# Mutating a minibinder against a bacterial pyridoxamine 5'-phosphate oxidase N-terminal domain-containing protein

Target sequence: MATLEMILNEAHTAVLATVDEKGRPHLRWMTPALIGGREGAVFAVTSPGFDKTRQLEKHPEVEWLFQTPLLDTVVMARGKINVLDNPSILAEVLESLGPYMHSFWRLQGEARDLVVLETIIEEAVCYWPLKGRKEVVSGW

Starting binder: HLSPEEREFYRIQEELLKERLEYFRDMLREERRVFSEAIAKAKREGSPEAAELEELHREADQFIKEQIASTKKALKFVRSQ

Predicted starting complex, target first:
Amino acid sequence: MATLEMILNEAHTAVLATVDEKGRPHLRWMTPALIGGREGAVFAVTSPGFDKTRQLEKHPEVEWLFQTPLLDTVVMARGKINVLDNPSILAEVLESLGPYMHSFWRLQGEARDLVVLETIIEEAVCYWPLKGRKEVVSGW
Amino acid sequence: HLSPEEREFYRIQEELLKERLEYFRDMLREERRVFSEAIAKAKREGSPEAAELEELHREADQFIKEQIASTKKALKFVRSQ
Repeated sequence: MATLEMILNEAHTAVLATVDEKGRPHLRWMTPALIGGREGAVFAVTSPGFDKTRQLEKHPEVEWLFQTPLLDTVVMARGKINVLDNPSILAEVLESLGPYMHSFWRLQGEARDLVVLETIIEEAVCYWPLKGRKEVVSGW
Repeated sequence: HLSPEEREFYRIQEELLKERLEYFRDMLREERRVFSEAIAKAKREGSPEAAELEELHREADQFIKEQIASTKKALKFVRSQ
């Protein structure tokens, strides 16, 4: 958790890997958030181009890649993703992203087009590539 | 003098960072569009919200530009390896 907070405070973004209905992997940059009181989970709001919730229901196994801008620290976190249509949780995520990102998402999308992606982390690996160090983390 | 594994790591990183650059460039276009429209509307209506929207727009614009610059710096680093 603390390592993920550090990475997101510095980099603000991470890559999400998903599997489509045909078993093909897809990657995209996201702006995830960590929410106090909801430890062990990574949250994000969907962009207009990521509206394939049926695919996630069939293939909820996903992986996140978090990395500092100069690759000092890398975390790969695996888990299962849920698509949440919950206005209260959406508000928490947007607040965690800060007031301008909250306003940006609200102004960009109609309220009905925003959903929350909740990834329950099951396993993570932390790498320090420039030091050749690796640590497996479980029991998030 | 990079190992094959190290060359592949940096090759993948270069592609990811190019996509990150496009992600933020797209976000910058959208941020400018949605805030400009909202600010113009608020000003036409005399809404007190206009000043707050202008401040949020400035902060969003600055943040996104910083991410673009950071991504370009990271690309330069990766390409030099």

Every structure and every effect on binding described here was computed, not measured in an experiment.

## 1. Q13A + Q67N

The Q13A + Q67N variant's predicted affinity for the target decreased relative to the starting design. Binder Gln13, on helix 1, had hydrogen-bonded to the target's Gln67 and rested against its Leu71, and alanine kept only the leucine contact. The binder's own position 67, on helix 2, grazed target Ala11 and His12 both before and after. The missing hydrogen bond was the likelier cause, though the mutations were not separated.

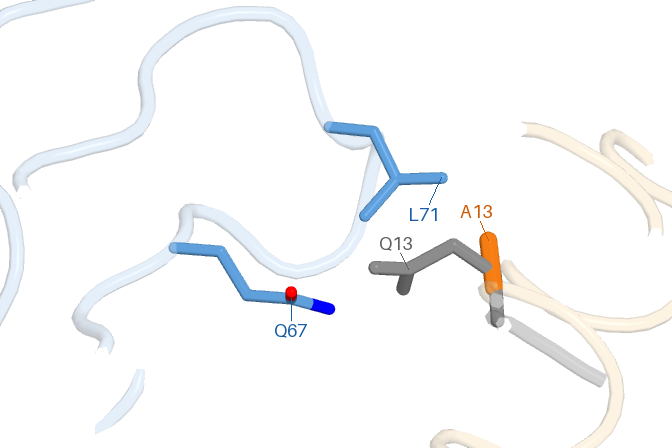
Q13A with target Gln67 and Leu71, showing the old side chain in gray, the new one in orange and target residues in blue. These views use one predicted model apiece and draw its polar contacts as dashes; some don't hold up in repeat predictions, and the text doesn't count them.

## 2. F77K

With F77K, predicted binding went down. Binder Phe77, on helix 2, had lain against the target's Leu70, whereas lysine hydrogen-bonded to that residue's backbone. The new bond apparently did not make up for the lost hydrophobic packing.

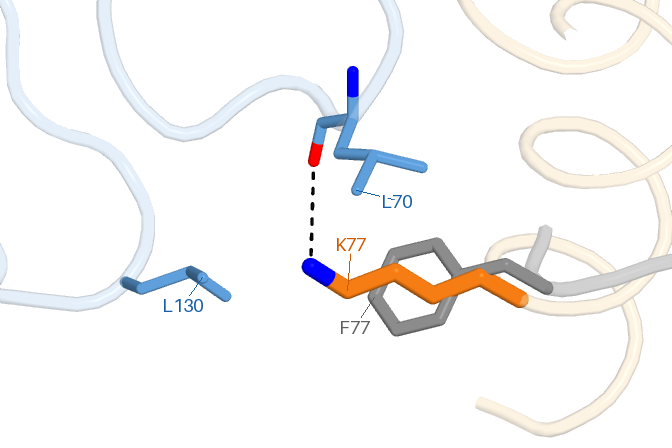
F77K with target Leu70 and Leu130.

## 3. L16E

Binding-wise, the L16E variant was predicted to be severely impaired. Binder Leu16, on helix 1, had been linked to the target's Trp29 by a backbone hydrogen bond, and with glutamate the complex could not be modelled reliably. That bond alone did not explain the result, but a charge may be costly so close to the tryptophan.

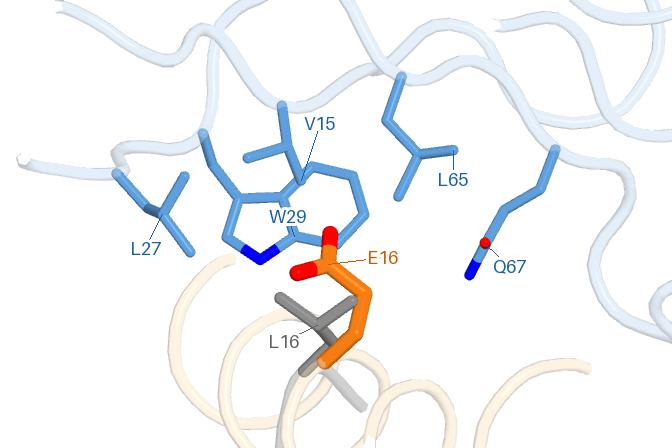
L16E with target Val15, Leu27, Trp29, Leu65 and Gln67.

## 4. L16I + L53A

L16I + L53A was expected to weaken the complex. The binder's placement became uncertain, so the fate of the bond to target Trp29 was unknown. Isoleucine is as hydrophobic as leucine, but its branch near the backbone may fit less well. Binder Leu53 had no consistent target contact, although trimming it could have loosened helix 2, so either mutation might have been responsible.

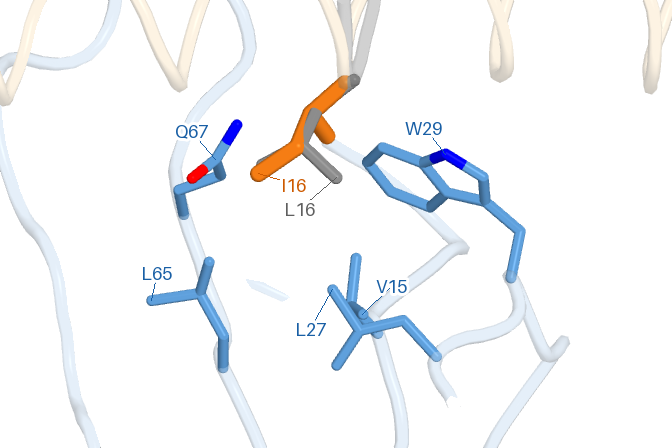
L16I with target Val15, Leu27, Trp29, Leu65 and Gln67.

## 5. Q13H + R20H

Predicted affinity for Q13H + R20H was badly compromised, and no trustworthy binding mode emerged. Binder Arg20, on helix 1, had hydrogen-bonded to the target's Thr13 and Ala11 backbone while lying against its Trp29. Histidine probably lacked the reach to do the same, and the other mutation put binder Gln13's bond to target Gln67 at risk.

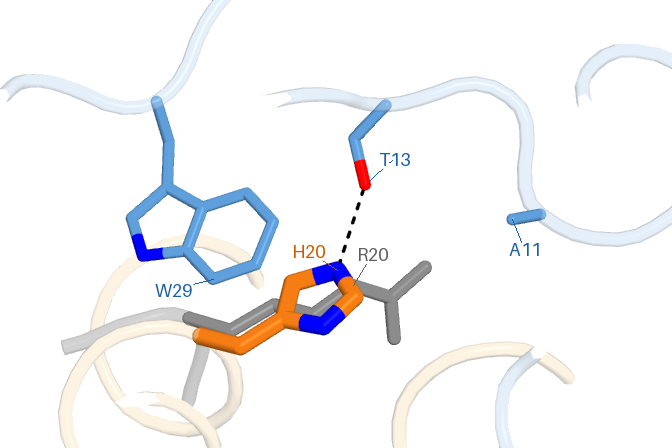
R20H with target Ala11, Thr13 and Trp29.

## 6. F63L + A74F

By the model's reckoning, F63L + A74F was a much weaker binder than the best design so far, with no dependable placement. On helix 2, binder Phe63 had sat against the target's His12 and Tyr100, while binder Ala74 only brushed its Pro69 and Leu70. Losing the first ring, crowding the target loop with the new one, or both could have been the cause.

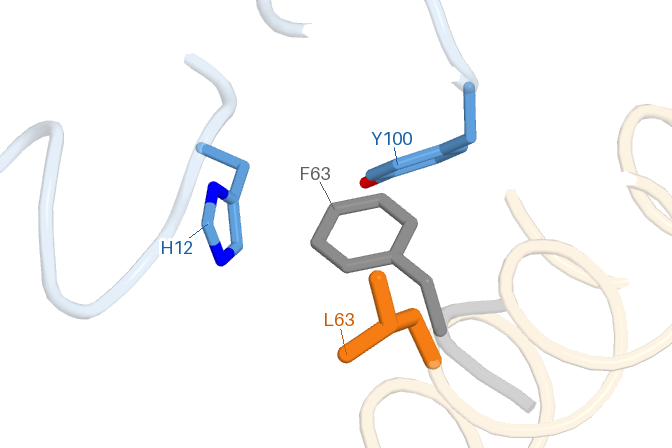
F63L with target His12 and Tyr100.

## 7. E49S

The E49S variant's computed affinity was roughly maintained. Neither glutamate nor serine at this helix 2 position touched the target consistently, which suggested that the charge mattered little. The mutation was not kept.

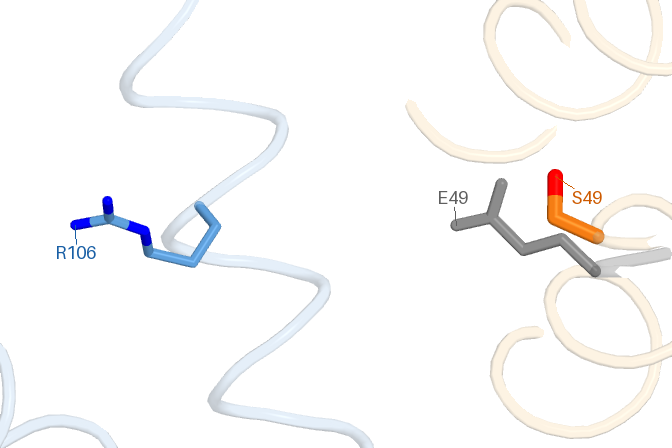
E49S with target Arg106.

## 8. Q67L

With Q67L, predicted binding fell sharply. Binder Gln67 had made only glancing contact with target Ala11 and His12, yet leucine left the binding mode unresolved. The contacts did not account for so large a loss. Since the earlier candidate with asparagine here could still be placed, a polar side chain may be preferred.

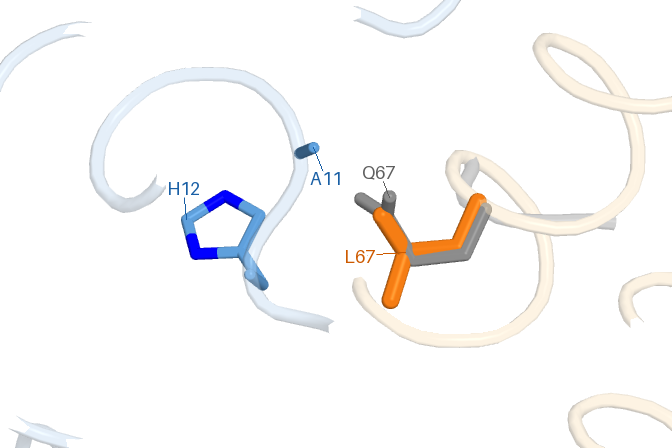
Binder Q67L with target Ala11 and His12.

## 9. R20W

In binding terms, the R20W variant was predicted to be greatly impaired. This time binder Arg20 was replaced on its own, and again no reliable complex resulted. A rigid indole presumably could not copy arginine's way of lying along target Trp29 while donating hydrogen bonds to Ala11 and Thr13.

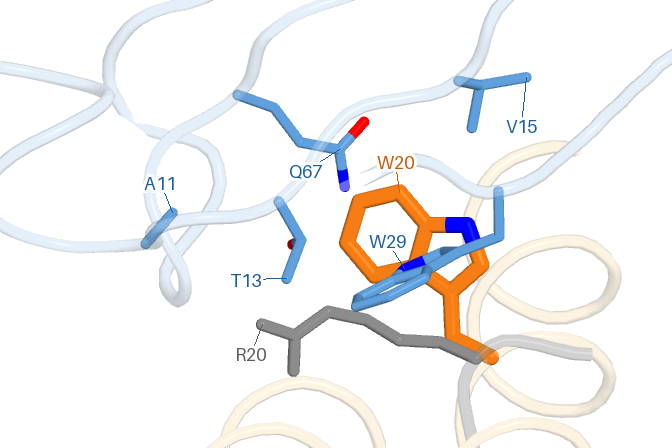
R20W with target Ala11, Thr13, Val15, Trp29 and Gln67.

## 10. F24Y

F24Y was expected to leave the complex essentially unchanged. Either ring at this helix 1 position rested on the target's Thr13, and in the variant binder Tyr23 touched that threonine too. The hydroxyl seemed to be tolerated without adding anything, and Phe24 stayed.

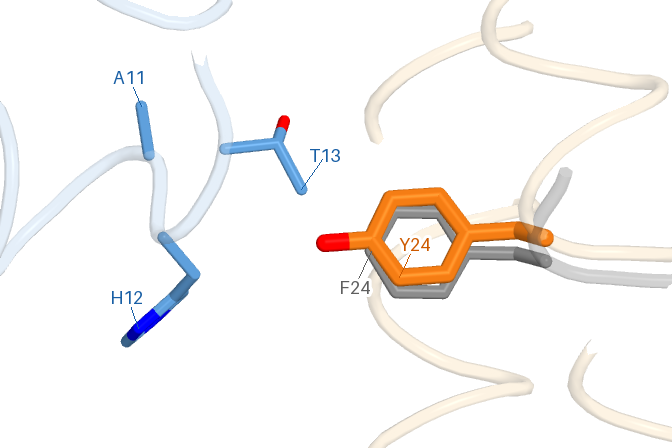
F24Y with target Ala11, His12 and Thr13.

## 11. A60L

Predicted affinity for A60L was greatly improved. Binder Ala60, on helix 2, had touched only the target's Tyr100, while leucine kept that contact and extended to Phe104. The larger hydrophobic side chain probably filled space beside these aromatic rings that a methyl group had left empty. This candidate became the best design so far.

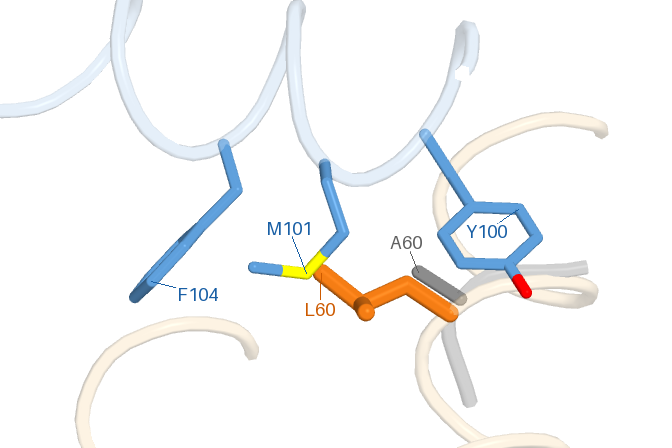
A60L with target Tyr100, Met101 and Phe104.

## 12. F77L

By the model's reckoning, adding F77L gave about as good a binder as the best design so far. Leucine still packed against target Leu70, although binder Phe9 lost its contact with target Leu71. Taken with the lysine result, this suggested that position 77 needed hydrophobic bulk but not necessarily a ring. Phe77 was retained.

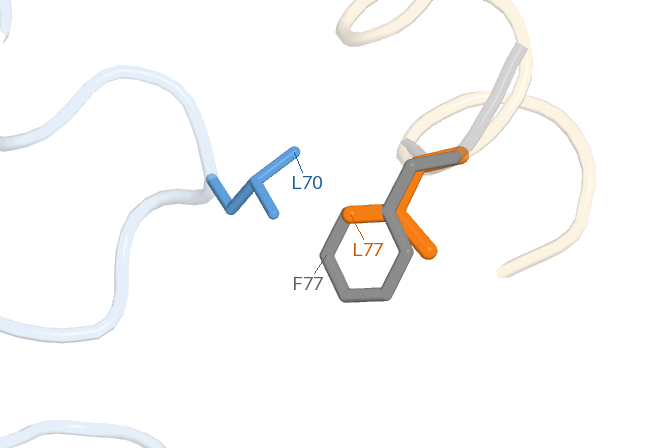
F77L with target Leu70.

## 13. Y10F + E37K

The Y10F + E37K variant's predicted affinity increased. On helix 1, binder Tyr10 had only skimmed target Leu71 and Leu130, whereas phenylalanine settled against Leu71. Neighbouring Phe9 also gained contact with target Tyr127. Binder position 37 had no persistent target contact with either charge. Removing the hydroxyl may have suited this hydrophobic patch, but the charge reversal could also have contributed. Both mutations joined A60L in the best design so far.

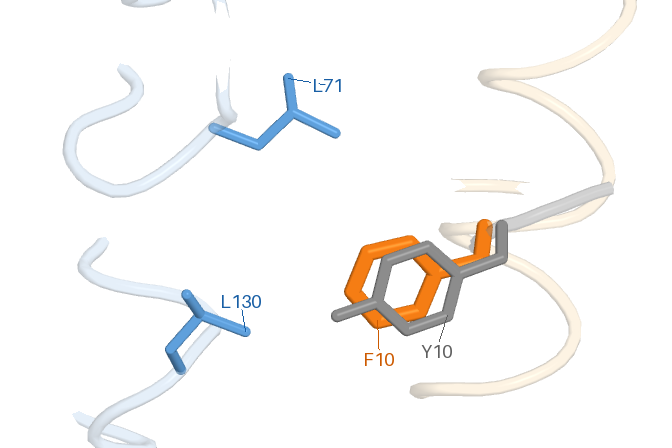
Y10F with target Leu71 and Leu130.

## 14. F9V

With F9V, modelled binding went down. Binder Phe9 had packed against the target's Tyr127 and Pro129, and valine made no lasting contact at all. It was probably too short to reach them, so hydrophobicity alone did not seem to be enough.

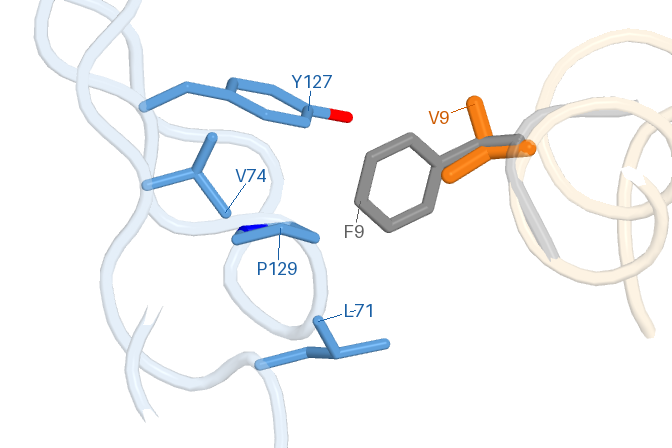
F9V with target Leu71, Val74, Tyr127 and Pro129.

## 15. Y23F + F63E

For binding, the Y23F + F63E variant was predicted to be heavily impaired. Binder Tyr23, on helix 1, had lain against target Trp29 and Met30 and hydrogen-bonded to both the side chain and backbone of Thr31. Phenylalanine touched Trp29 and Thr31 but lost those bonds and the Met30 contact. Binder Glu63 hardly met target His12 and Tyr100, where Phe63 had packed, and binder Arg20 stopped packing against target Thr13. Both mutations removed plausible anchors, so the loss could not be assigned to either.

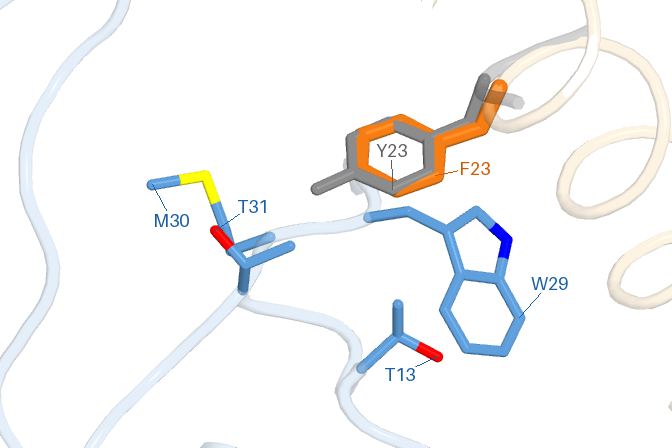
Y23F with target Thr13, Trp29, Met30 and Thr31.

## 16. Q13N + R20Y

Q13N + R20Y was expected to weaken the complex greatly, and the binder could not be placed with confidence. Asparagine kept the amide of binder Gln13 but may have fallen short of target Gln67. Tyrosine, like the other rings tried at position 20, seemed a poor substitute for arginine against target Ala11, Thr13 and Trp29. Their separate effects remained unknown.

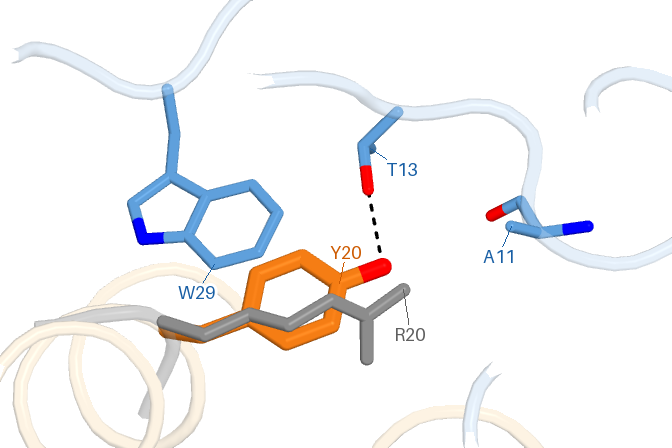
R20Y with target Ala11, Thr13 and Trp29.

## 17. E6Q

Predicted affinity for E6Q was improved. Binder Glu6, early in helix 1, had scarcely reached the target's Pro129. Glutamine hydrogen-bonded to the backbone of Pro129 and Leu130 and lay against Gly132. Its amide can donate hydrogen bonds to backbone carbonyls, which a charged carboxylate cannot, and this probably explained the gain. Binder Phe10 also picked up target Pro129, while binder Lys73 met target Leu70. Arg20 lost its packing against target Thr13 but kept the hydrogen bond. E6Q was carried forward.

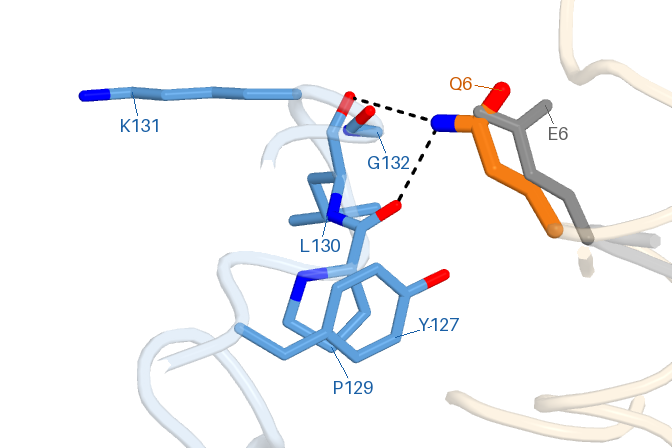
E6Q with target Tyr127, Pro129, Leu130, Lys131 and Gly132.

## The final design

The best design overall carried E6Q + Y10F + E37K + A60L. It had a confidently modelled interface and was predicted to bind far better than the starting design.

Final binder: HLSPEQREFFRIQEELLKERLEYFRDMLREERRVFSKAIAKAKREGSPEAAELEELHRELDQFIKEQIASTKKALKFVRSQ

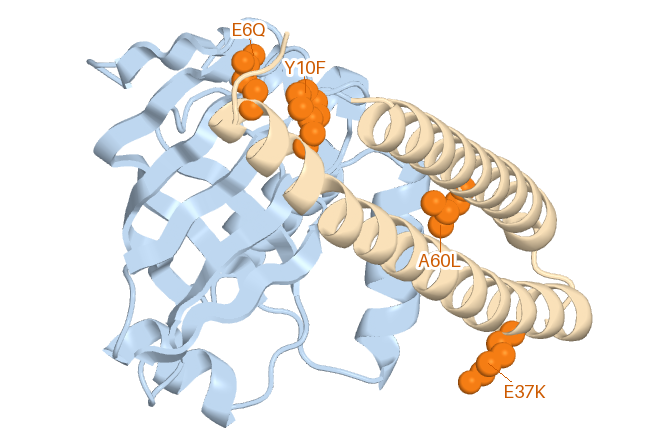
The whole final complex, with the target in pale blue, the binder in pale orange and side chains that differ from the start as orange spheres.

## What this target wants from a binder

The predictions favored hydrophobic packing on either side of a hydrogen-bonded center. On one side, binder Leu60 and Phe63 met the target's Tyr100, with Leu60 also reaching Phe104. Binder Met27, Val34 and Phe35 lay against Phe104 too, but were never varied. On the other side, the predictions favored phenylalanine at binder positions 9 and 10 against target Leu71 and Pro129, phenylalanine or leucine at 77 against Leu70, and glutamine at 6 to bond with the target's loop backbone.

In the center, they favored keeping binder Arg20 for target Ala11, Thr13 and Trp29, Leu16 beside Trp29, and Gln67 near His12. They also favored binder Gln13 for the target's Gln67 and Tyr23 for its Thr31, although these, like Phe63, were only changed alongside other residues.

The choices to avoid, on these predictions, were a ring at binder position 20, a charge at 16 or 77, a short side chain at 9 and leucine at 67. Serine at 49 and tyrosine at 24 made little difference.